# Substitutions in a minibinder against a Veillonella threonine/serine exporter family protein

The target is a threonine/serine exporter family protein from Veillonella.

Target sequence: MTSVELEIILKAGKILLSSGAEISRTEDTMNYIARAMNFKDLEAYVSNRGIFATAKKADGTEITRICNVPEVDINLSKIESVNALSRRVTQKNITIEEIESELNQIDTMPDYSFFGD

Starting binder sequence: RIKKLAKIIAKILDNPNISKEDFKLIMMVLFDEFSDDEEKLEELVKLIIKAKSKGKLDKLRKAAKELAKKDFKDDKDFLKKFIELLKKQ

Folding the sequences together gives this model.
């Protein structure tokens, strides 16, 4: 795993947690994305306040990342969009650059889920 | 879940590039989750000590001391207890 790939997994987790997803579901989705990217060494701990993650690089060295998530603003459209993206990663129809771009787009979505999703 | 957290904390402490802000977030999470359950806190500390090199525990202890100076209110008794547990191994 590269640090770019770990940051992508962390951004997915951050969006989910900050949008109101449950801790266990956030961890499951992060692990699902990591597995789809062929990473076996991801260890992620999601809390109400943030995410701690470790992984091994290809050279065997450890990466660690810590992500602060201080506020939650419930947004079901963001949660659904991250889940849909995770399935596309599993199908391997998407590049790393495309995943990052879509996460950035999801991160900016307005909360109009009452009428759209 | 407590064993997973201890394992991850130990790996984070092995990373020489962990910032003071990162240690602060770790301590705040521990307060949120363990401030009301001293037995679980003791279990977590024992697991971290088993998994961790001695030199890196000093960094965690120092971070807890700095938080205790700054957060004079709700966190202080928890941080003192955590620091004491780290000393005993």
């Amino acid at each position: 795993m590269t640090s770019v790939e770990l940051e992508i997994i962390l951004k997915a987790g951050k969006i989910l947690l900050s949008s109101g997803a449950e801790i266990s579901r956030t961890e499951d989705t992060m692990n699902y994305i990591a597995r789809a990217m062929n990473f076996k060494d991801l260890e992620a701990y999601v809390s109400n306040r943030g995410i701690f993650a470790t992984a091994k690089k290809a050279d065997g060295t450890e990466i660690t990342r810590i992500c602060n998530v201080p506020e939650v603003d419930i947004n079901l459209s963001k949660i659904e969009s991250v889940n849909a993206l995770s399935r596309r990663v599993t199908q391997k129809n998407i590049t790393i650059e495309e995943i990052e771009s879509e996460l950035n787009q999801i991160d900016t979505m307005p909360d109009y889920s009452f009428f759209g999703d | 879940r407590i064993k997973k957290l201890a394992k991850i904390i130990a790996k984070i402490l092995d990373n020489p590039n962990i910032s003071k802000e990162d240690f602060k977030l770790i301590m705040m999470v521990l307060f949120d989750e363990f401030s009301d359950d001293e037995e679980k806190l003791e279990e977590l500390v024992k697991l971290i000590i088993k998994a961790k090199s001695k030199g890196k525990l000093d960094k965690l202890r120092k971070a807890a001391k700095e938080l205790a100076k700054k957060d004079f209110k709700d966190d202080k008794d928890f941080l003192k207890k955590f620091i004491e547990l780290l000393k005993k191994q």

Every structure and change in binding described here is a prediction rather than a measurement.

## Lys4 to Thr, Phe31 to Gln, Lys70 to Glu

Changing binder Lys4 to Thr, Phe31 to Gln and Lys70 to Glu is predicted to be very harmful relative to the starting binder, our initial reference. The design cannot be placed reliably on the target. Of the replaced residues, only Lys4 has steady contacts: a salt bridge to target Glu27 and a hydrogen bond to the target's Ala44 backbone. Threonine lacks that reach and charge, though the other substitutions may contribute.

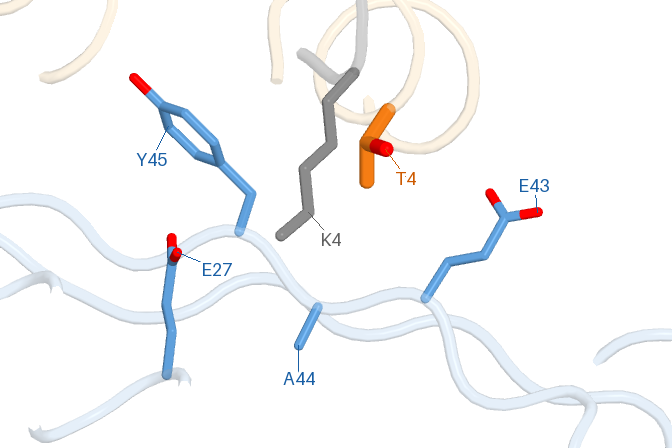
Binder Lys4 to Thr, old side chain gray and new orange, with target Glu27, Ala44 and Tyr45 in blue. Here and below, any dashes link polar atoms that lie close in one sampled model; the text goes by what most predictions agree on, which may be fewer bonds.

## Leu25 to Val, Met28 to Lys

With Leu25 to Val and Met28 to Lys, the design scores above the reference and replaces it. The smaller Val25 keeps target Ile66 and Asn68 but gives up Arg49 and Phe52. Lys28 lies against target Arg49, as methionine does, and adds a hydrogen bond to target Asn68, which may outweigh the cost of neighboring positive charges.

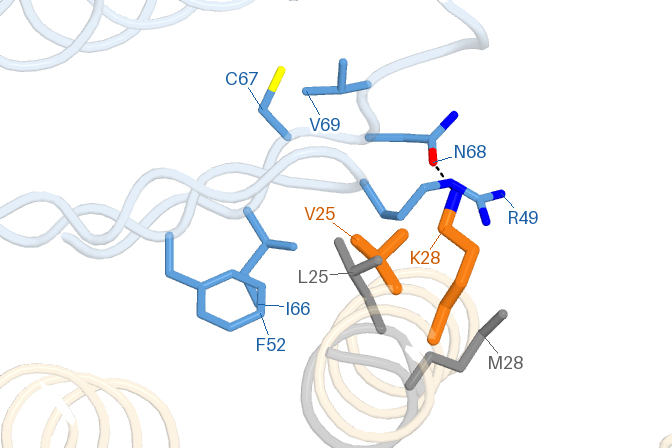
Binder Leu25 to Val and Met28 to Lys, with target Arg49, Phe52, Ile66 and Asn68.

## Lys7 to Arg, Asn15 to Asp, Lys28 to Glu

Together, Lys7 to Arg, Asn15 to Asp and Lys28 to Glu are predicted to be harmless but bring no gain, so the reference stands. Arg7 preserves a salt bridge to target Glu43, and Asp15 a hydrogen bond to target Thr64. Glu28 pairs with target Arg49 but loses the bond to target Asn68, effects that may cancel.

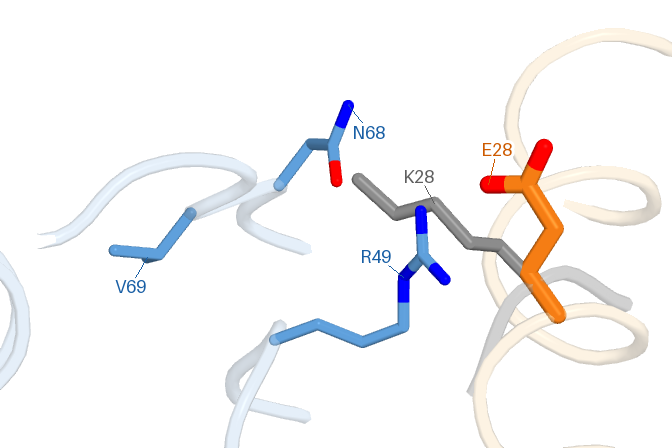
Binder Lys28 to Glu, with target Arg49, Asn68 and Val69.

## Ile12 to Ala, Ile26 to Ala, Val29 to Thr

The combination of Ile12 to Ala, Ile26 to Ala and Val29 to Thr is computed to be unfavorable. In the reference, these residues cover target Phe52 and its neighbors. Ala12 loses Phe52 and only grazes target Thr64 and Ile66, while Ala26 and Thr29 retain Phe52 alone. Smaller or more polar side chains probably bury this hydrophobic patch less well.

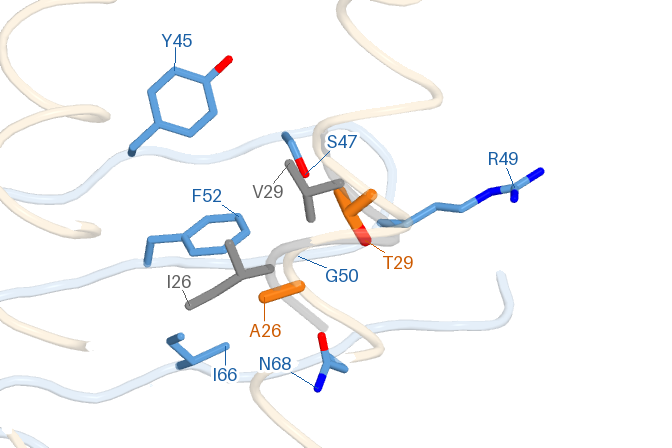
Binder Val29 to Thr and Ile26 to Ala, with target Arg49, Gly50, Phe52 and Ile66.

## Lys11 to Leu, Asp32 to Leu

A design carrying Lys11 to Leu and Asp32 to Leu scores far below the reference. Its position on the target is uncertain. In the reference, Lys11 forms salt bridges with target Glu43 and Glu62, and Asp32 rests against target Arg49. Leucine complements neither charge, a plausible cost at either site.

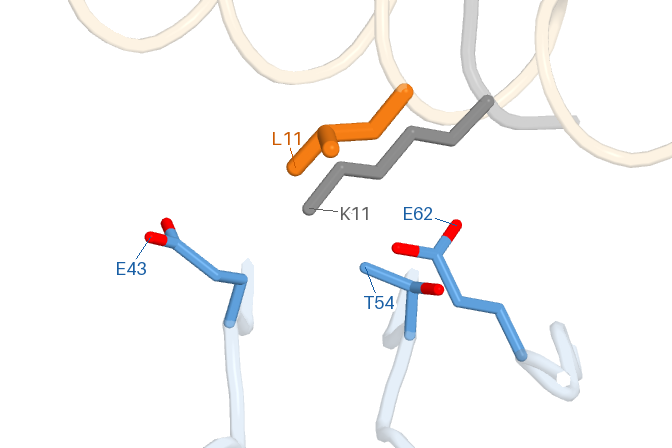
Binder Lys11 to Leu, with target Glu43, Thr54 and Glu62.

## Leu5 to Val, Ile8 to His

Leu5 to Val with Ile8 to His is computed to be neutral and is not carried forward. Val5 keeps target Tyr45 but no longer reaches Phe52. His8 meets the same target residues as isoleucine (Glu43, Ala44, Tyr45 and Phe52), suggesting that this position accepts some variety in shape and polarity.

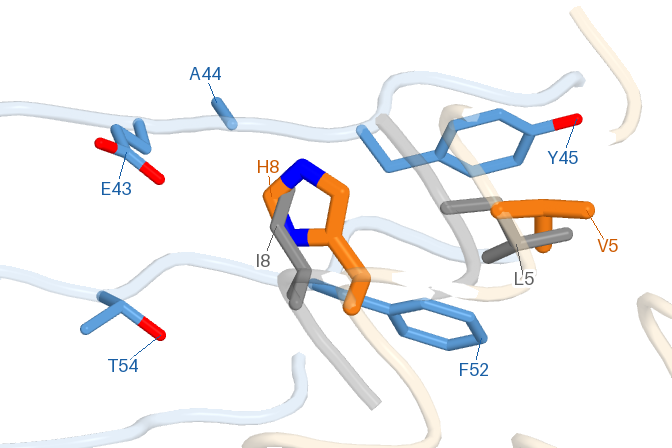
Binder Ile8 to His and Leu5 to Val, with target Glu43, Ala44, Tyr45 and Phe52.

## Lys4 to Gln, Glu33 to Asp

Changing Lys4 to Gln and Glu33 to Asp is predicted to be very harmful. No dependable model of the complex emerges. In the reference, Lys4 hydrogen bonds to the target's Ala44 backbone, and Glu33 to target Tyr45. Both replacements are shorter, and because hydrogen bonds depend closely on distance, either may fall out of reach.

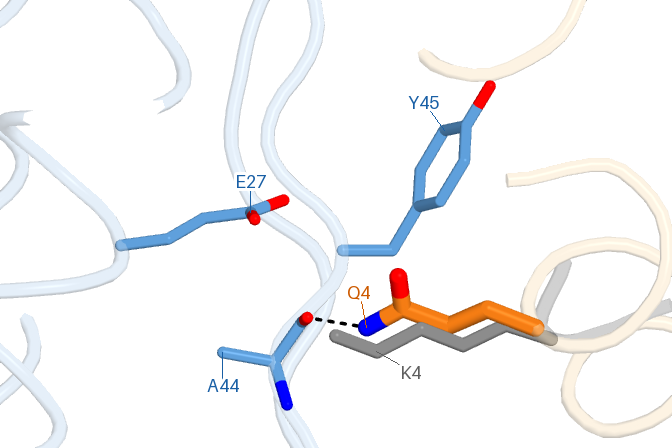
Binder Lys4 to Gln, with target Glu27, Ala44 and Tyr45.

## Asn15 to Pro, Glu33 to Gln

Pairing Asn15 to Pro with Glu33 to Gln is computed to be strongly unfavorable, and the binder's placement becomes unclear. Proline cannot reproduce the Asn15 hydrogen bond to target Thr64 and may distort the loop. Glutamine keeps the length of Glu33 but, being uncharged, may accept a hydrogen bond from target Tyr45 less readily.

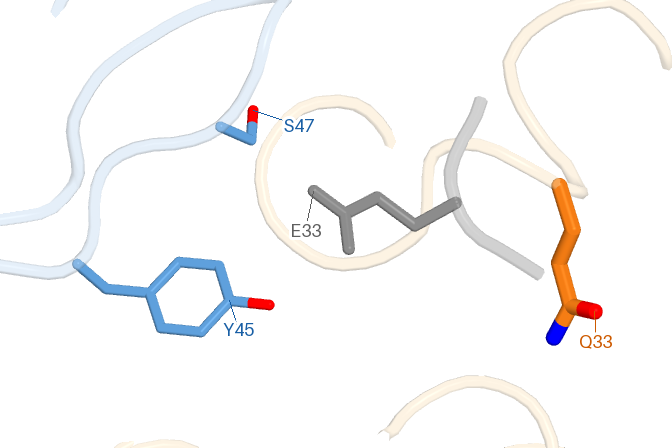
Binder Glu33 to Gln, with target Tyr45 and Ser47.

## Arg1 to Trp, Leu5 to Met

With Arg1 to Trp and Leu5 to Met, the design scores far below the reference. Its contacts cannot be assigned reliably. Arg1 ordinarily forms a salt bridge with target Glu27 and hydrogen bonds to target Tyr45 and the Val46 backbone, a network tryptophan is unlikely to sustain. Methionine may also fit target Tyr45 and Phe52 less well than Leu5.

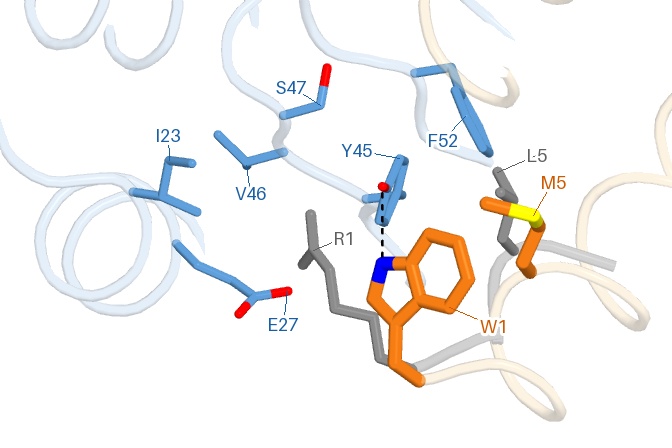
Binder Arg1 to Trp and Leu5 to Met, with target Glu27, Tyr45, Val46 and Phe52.

## Arg1 to Ile, Glu33 to Trp

Arg1 to Ile together with Glu33 to Trp is predicted to be severely harmful and yields no trustworthy bound arrangement. Both original residues hydrogen bond to target Tyr45. Hydrophobic replacements probably deprive it of these polar partners, and the bulky tryptophan may also crowd the site.

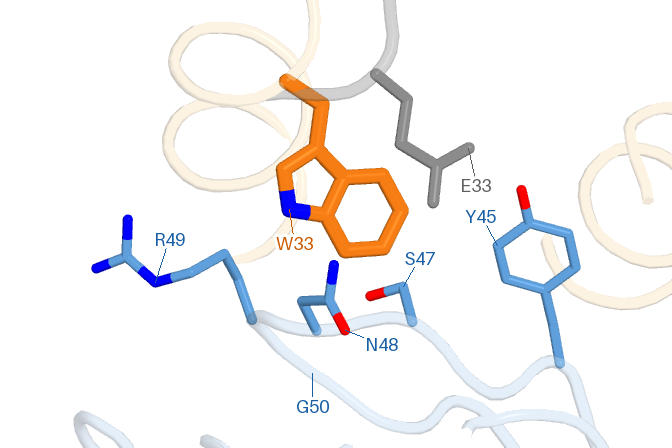
Binder Glu33 to Trp, laid onto the reference's pose, with target Tyr45, Ser47 and Arg49.

## Phe31 to Arg, Asp32 to Tyr

Changing Phe31 to Arg and Asp32 to Tyr is predicted to be helpful, and this design becomes the reference. Whereas Asp32 touches only target Arg49, Tyr32 extends to target Asn48 as well and hydrogen bonds to it. Binder Lys28 gains a hydrogen bond to the target's Val69 backbone, and binder Glu33 to target Ser47. Position 31 has no steady contact before or after, so the broad tyrosine ring is the likelier cause, although its effect is not isolated.

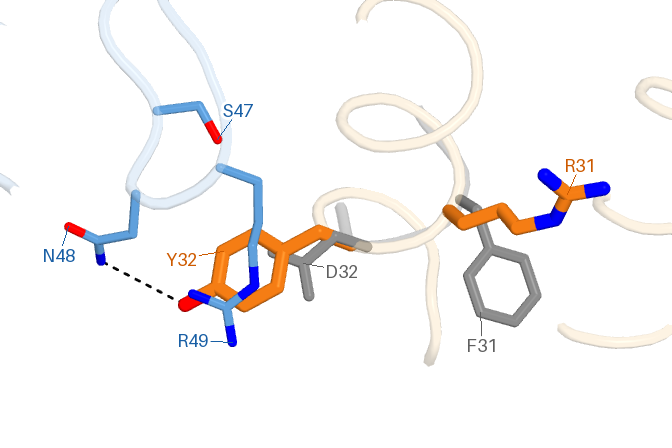
Binder Asp32 to Tyr and Phe31 to Arg, with target Ser47, Asn48 and Arg49.

## Lys4 to Val, Asn15 to Asp

The design with Lys4 to Val and Asn15 to Asp scores below the new reference. Val4 loses the hydrogen bond to target Ala44 and merely brushes the surface, while Asp15 loses its hold on target Thr64. Since Asp15 is tolerated in an earlier design, suspicion falls more on the valine.

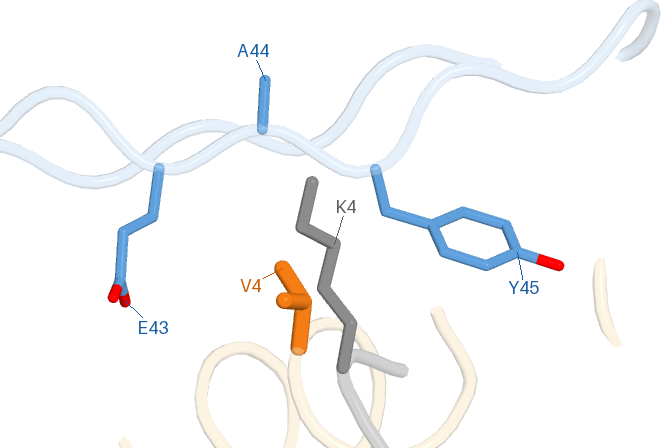
Binder Lys4 to Val, with target Glu43, Ala44 and Tyr45.

## Ile12 to Phe, Asn15 to Ser, Tyr32 to Ser

Combining Ile12 to Phe, Asn15 to Ser and Tyr32 to Ser is computed to be highly unfavorable. Although larger than isoleucine, Phe12 loses contact with target Phe52, suggesting that shape matters here. Ser15 no longer reaches target Thr64, and Ser32 keeps target Arg49 but loses Asn48. The penalty may be spread across these sites.

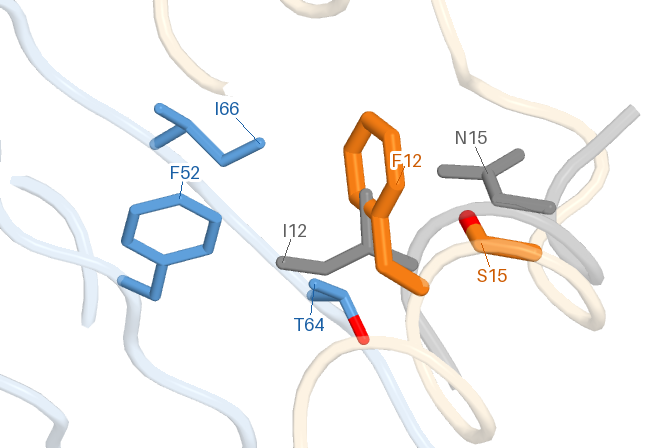
Binder Ile12 to Phe and Asn15 to Ser, with target Phe52, Thr64 and Ile66.

## Asp22 to Tyr, Lys28 to Glu

With Asp22 to Tyr and Lys28 to Glu, the design scores far below the reference and has no well-defined placement. Tyrosine may be too large where Asp22 meets target Ile66. Glu28 is tolerated in an earlier design, but the lysine it replaces now bonds to the target's Val69 backbone as well as Asn68, so either substitution could be responsible.

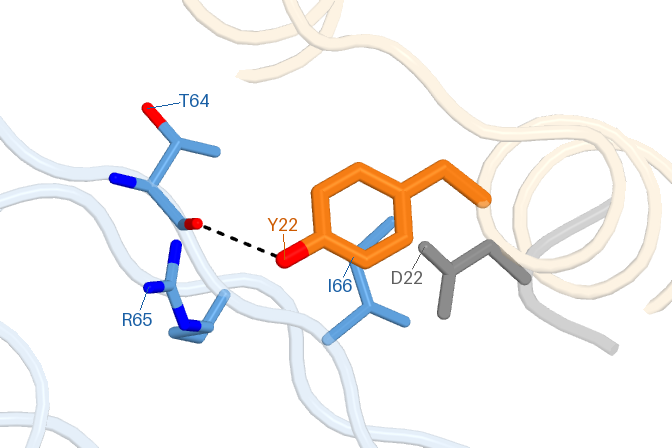
Binder Asp22 to Tyr, with target Thr64, Arg65 and Ile66.

## Lys11 to Arg, Ile26 to Thr

Lys11 to Arg with Ile26 to Thr is predicted to be very harmful. Arg11 keeps the contacts with target Thr54 and Glu62 and adds a salt bridge to target Glu43. Thr26 retains target Phe52 but loses Ile66, and placing its hydroxyl on a hydrophobic patch may be costly. These modest contact changes do not fully explain so large a drop.

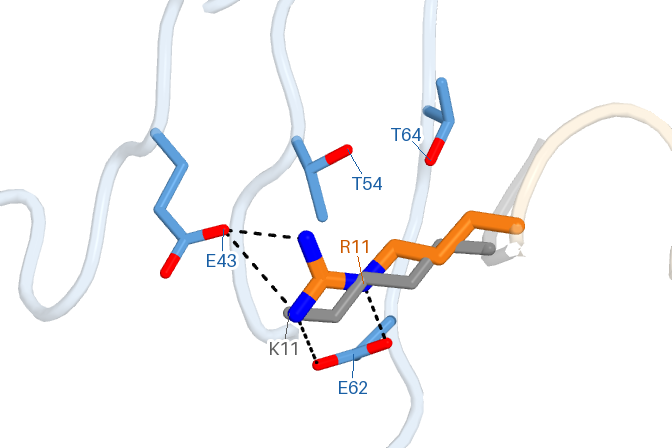
Binder Lys11 to Arg, with target Glu43, Thr54 and Glu62.

## Ile8 to Val, Asn15 to Asp, Leu41 to Val

Together, Ile8 to Val, Asn15 to Asp and Leu41 to Val are computed to be favorable, and all enter the reference. Val8 withdraws from target Glu43, Ala44 and Tyr45 but stays against Phe52. Asp15 maintains the hydrogen bond to target Thr64, and position 41 has no steady target contact. Binder Arg1 regains its salt bridge to target Glu27, perhaps through a small shift in fit, but the contacts single out no substitution as the cause.

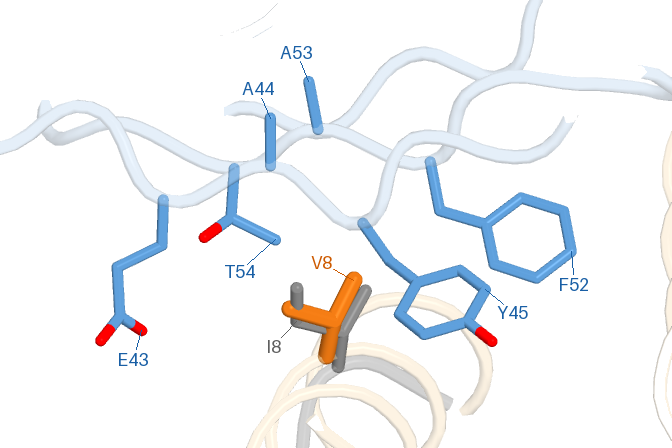
Binder Ile8 to Val, with target Glu43, Ala44, Tyr45 and Phe52.

## Arg1 to Pro, Lys7 to Phe, Ile26 to Val

A design with Arg1 to Pro, Lys7 to Phe and Ile26 to Val scores far below the reference. Pro1 only skims target Tyr45, forfeiting the arginine's polar network, and Val26 falls short of target Ile66. Phe7 gains contact with target Glu43 and Thr54, where Lys7 now has no steady partner, but this apparently cannot compensate.

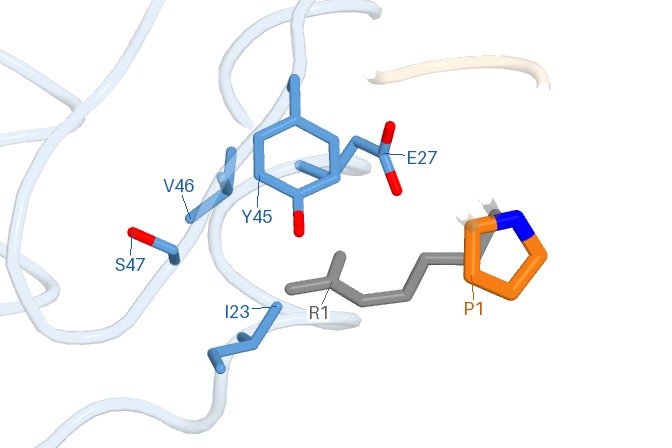
Binder Arg1 to Pro, with target Glu27, Tyr45 and Val46.

## Lys7 to Arg, Asp37 to His

Changing Lys7 to Arg and Asp37 to His is predicted to be harmless but no improvement, leaving the reference in place. Arg7 adds a salt bridge to target Glu43, while position 37 has no steady partner either way. Surface salt bridges often yield little, because water already solvates the charges well, and that may apply here.

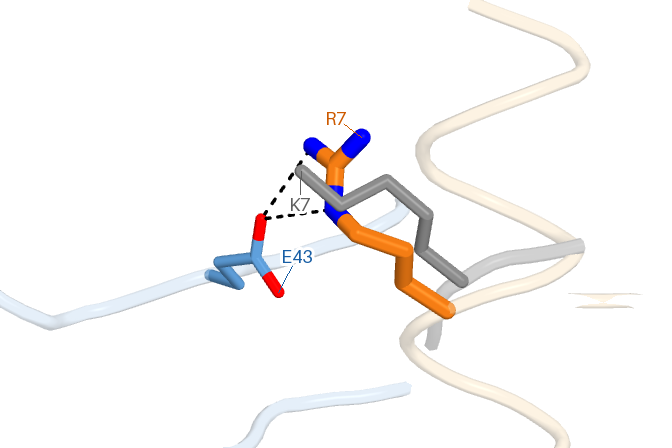
Binder Lys7 to Arg, with target Glu43.

## The resulting binder

The best design overall carries Ile8 to Val, Asn15 to Asp, Leu25 to Val, Met28 to Lys, Phe31 to Arg, Asp32 to Tyr and Leu41 to Val. It scores far above the starting binder, and its interface is predicted with confidence.

Final binder sequence: RIKKLAKVIAKILDDPNISKEDFKVIMKVLRYEFSDDEEKVEELVKLIIKAKSKGKLDKLRKAAKELAKKDFKDDKDFLKKFIELLKKQ

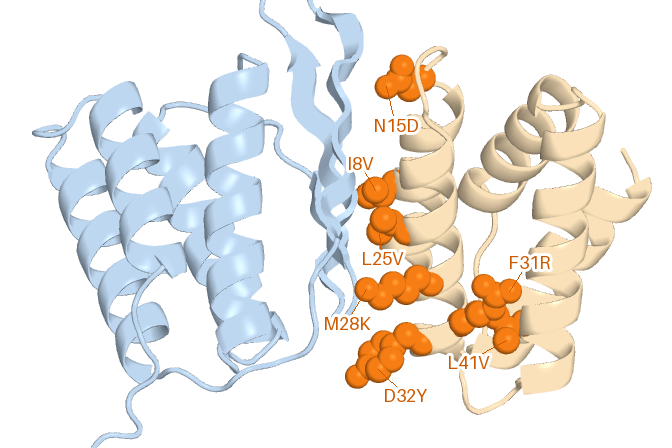
The whole final complex, with the target pale blue, the binder pale orange and side chains that differ from the start as orange spheres.

## What this target wants from a binder

The predictions favor a hydrophobic center over target Phe52 and Ile66, supplied by binder Leu5, Val8, Ile9, Ile12, Val25, Ile26 and Val29. Valine suffices at positions 8 and 25, but isoleucine appears preferable at 12 and 26. Every smaller residue tried at 26 loses target Ile66 and belongs to an unfavorable design.

Around this center, they favor polar side chains with matching reach and charge: Arg1 for target Glu27, Tyr45 and Val46; Lys11 for target Glu43 and Glu62; Asp or Asn at 15 for target Thr64; Lys28 for target Asn68 and Val69; Tyr32 for target Asn48 and Arg49; and Glu33 for target Tyr45 and Ser47. Binder Lys4 also seems worth keeping. It has no steady contact in the final model, yet every design replacing it scores below its reference.

Because the substitutions come in groups, these preferences remain inferences. The predictions argue against replacing binder Arg1 or Glu33, shrinking Ile12 or Ile26, and, less certainly, introducing proline at 15 or an aromatic ring at 12 or 22. An added salt bridge is no guarantee of better predicted binding.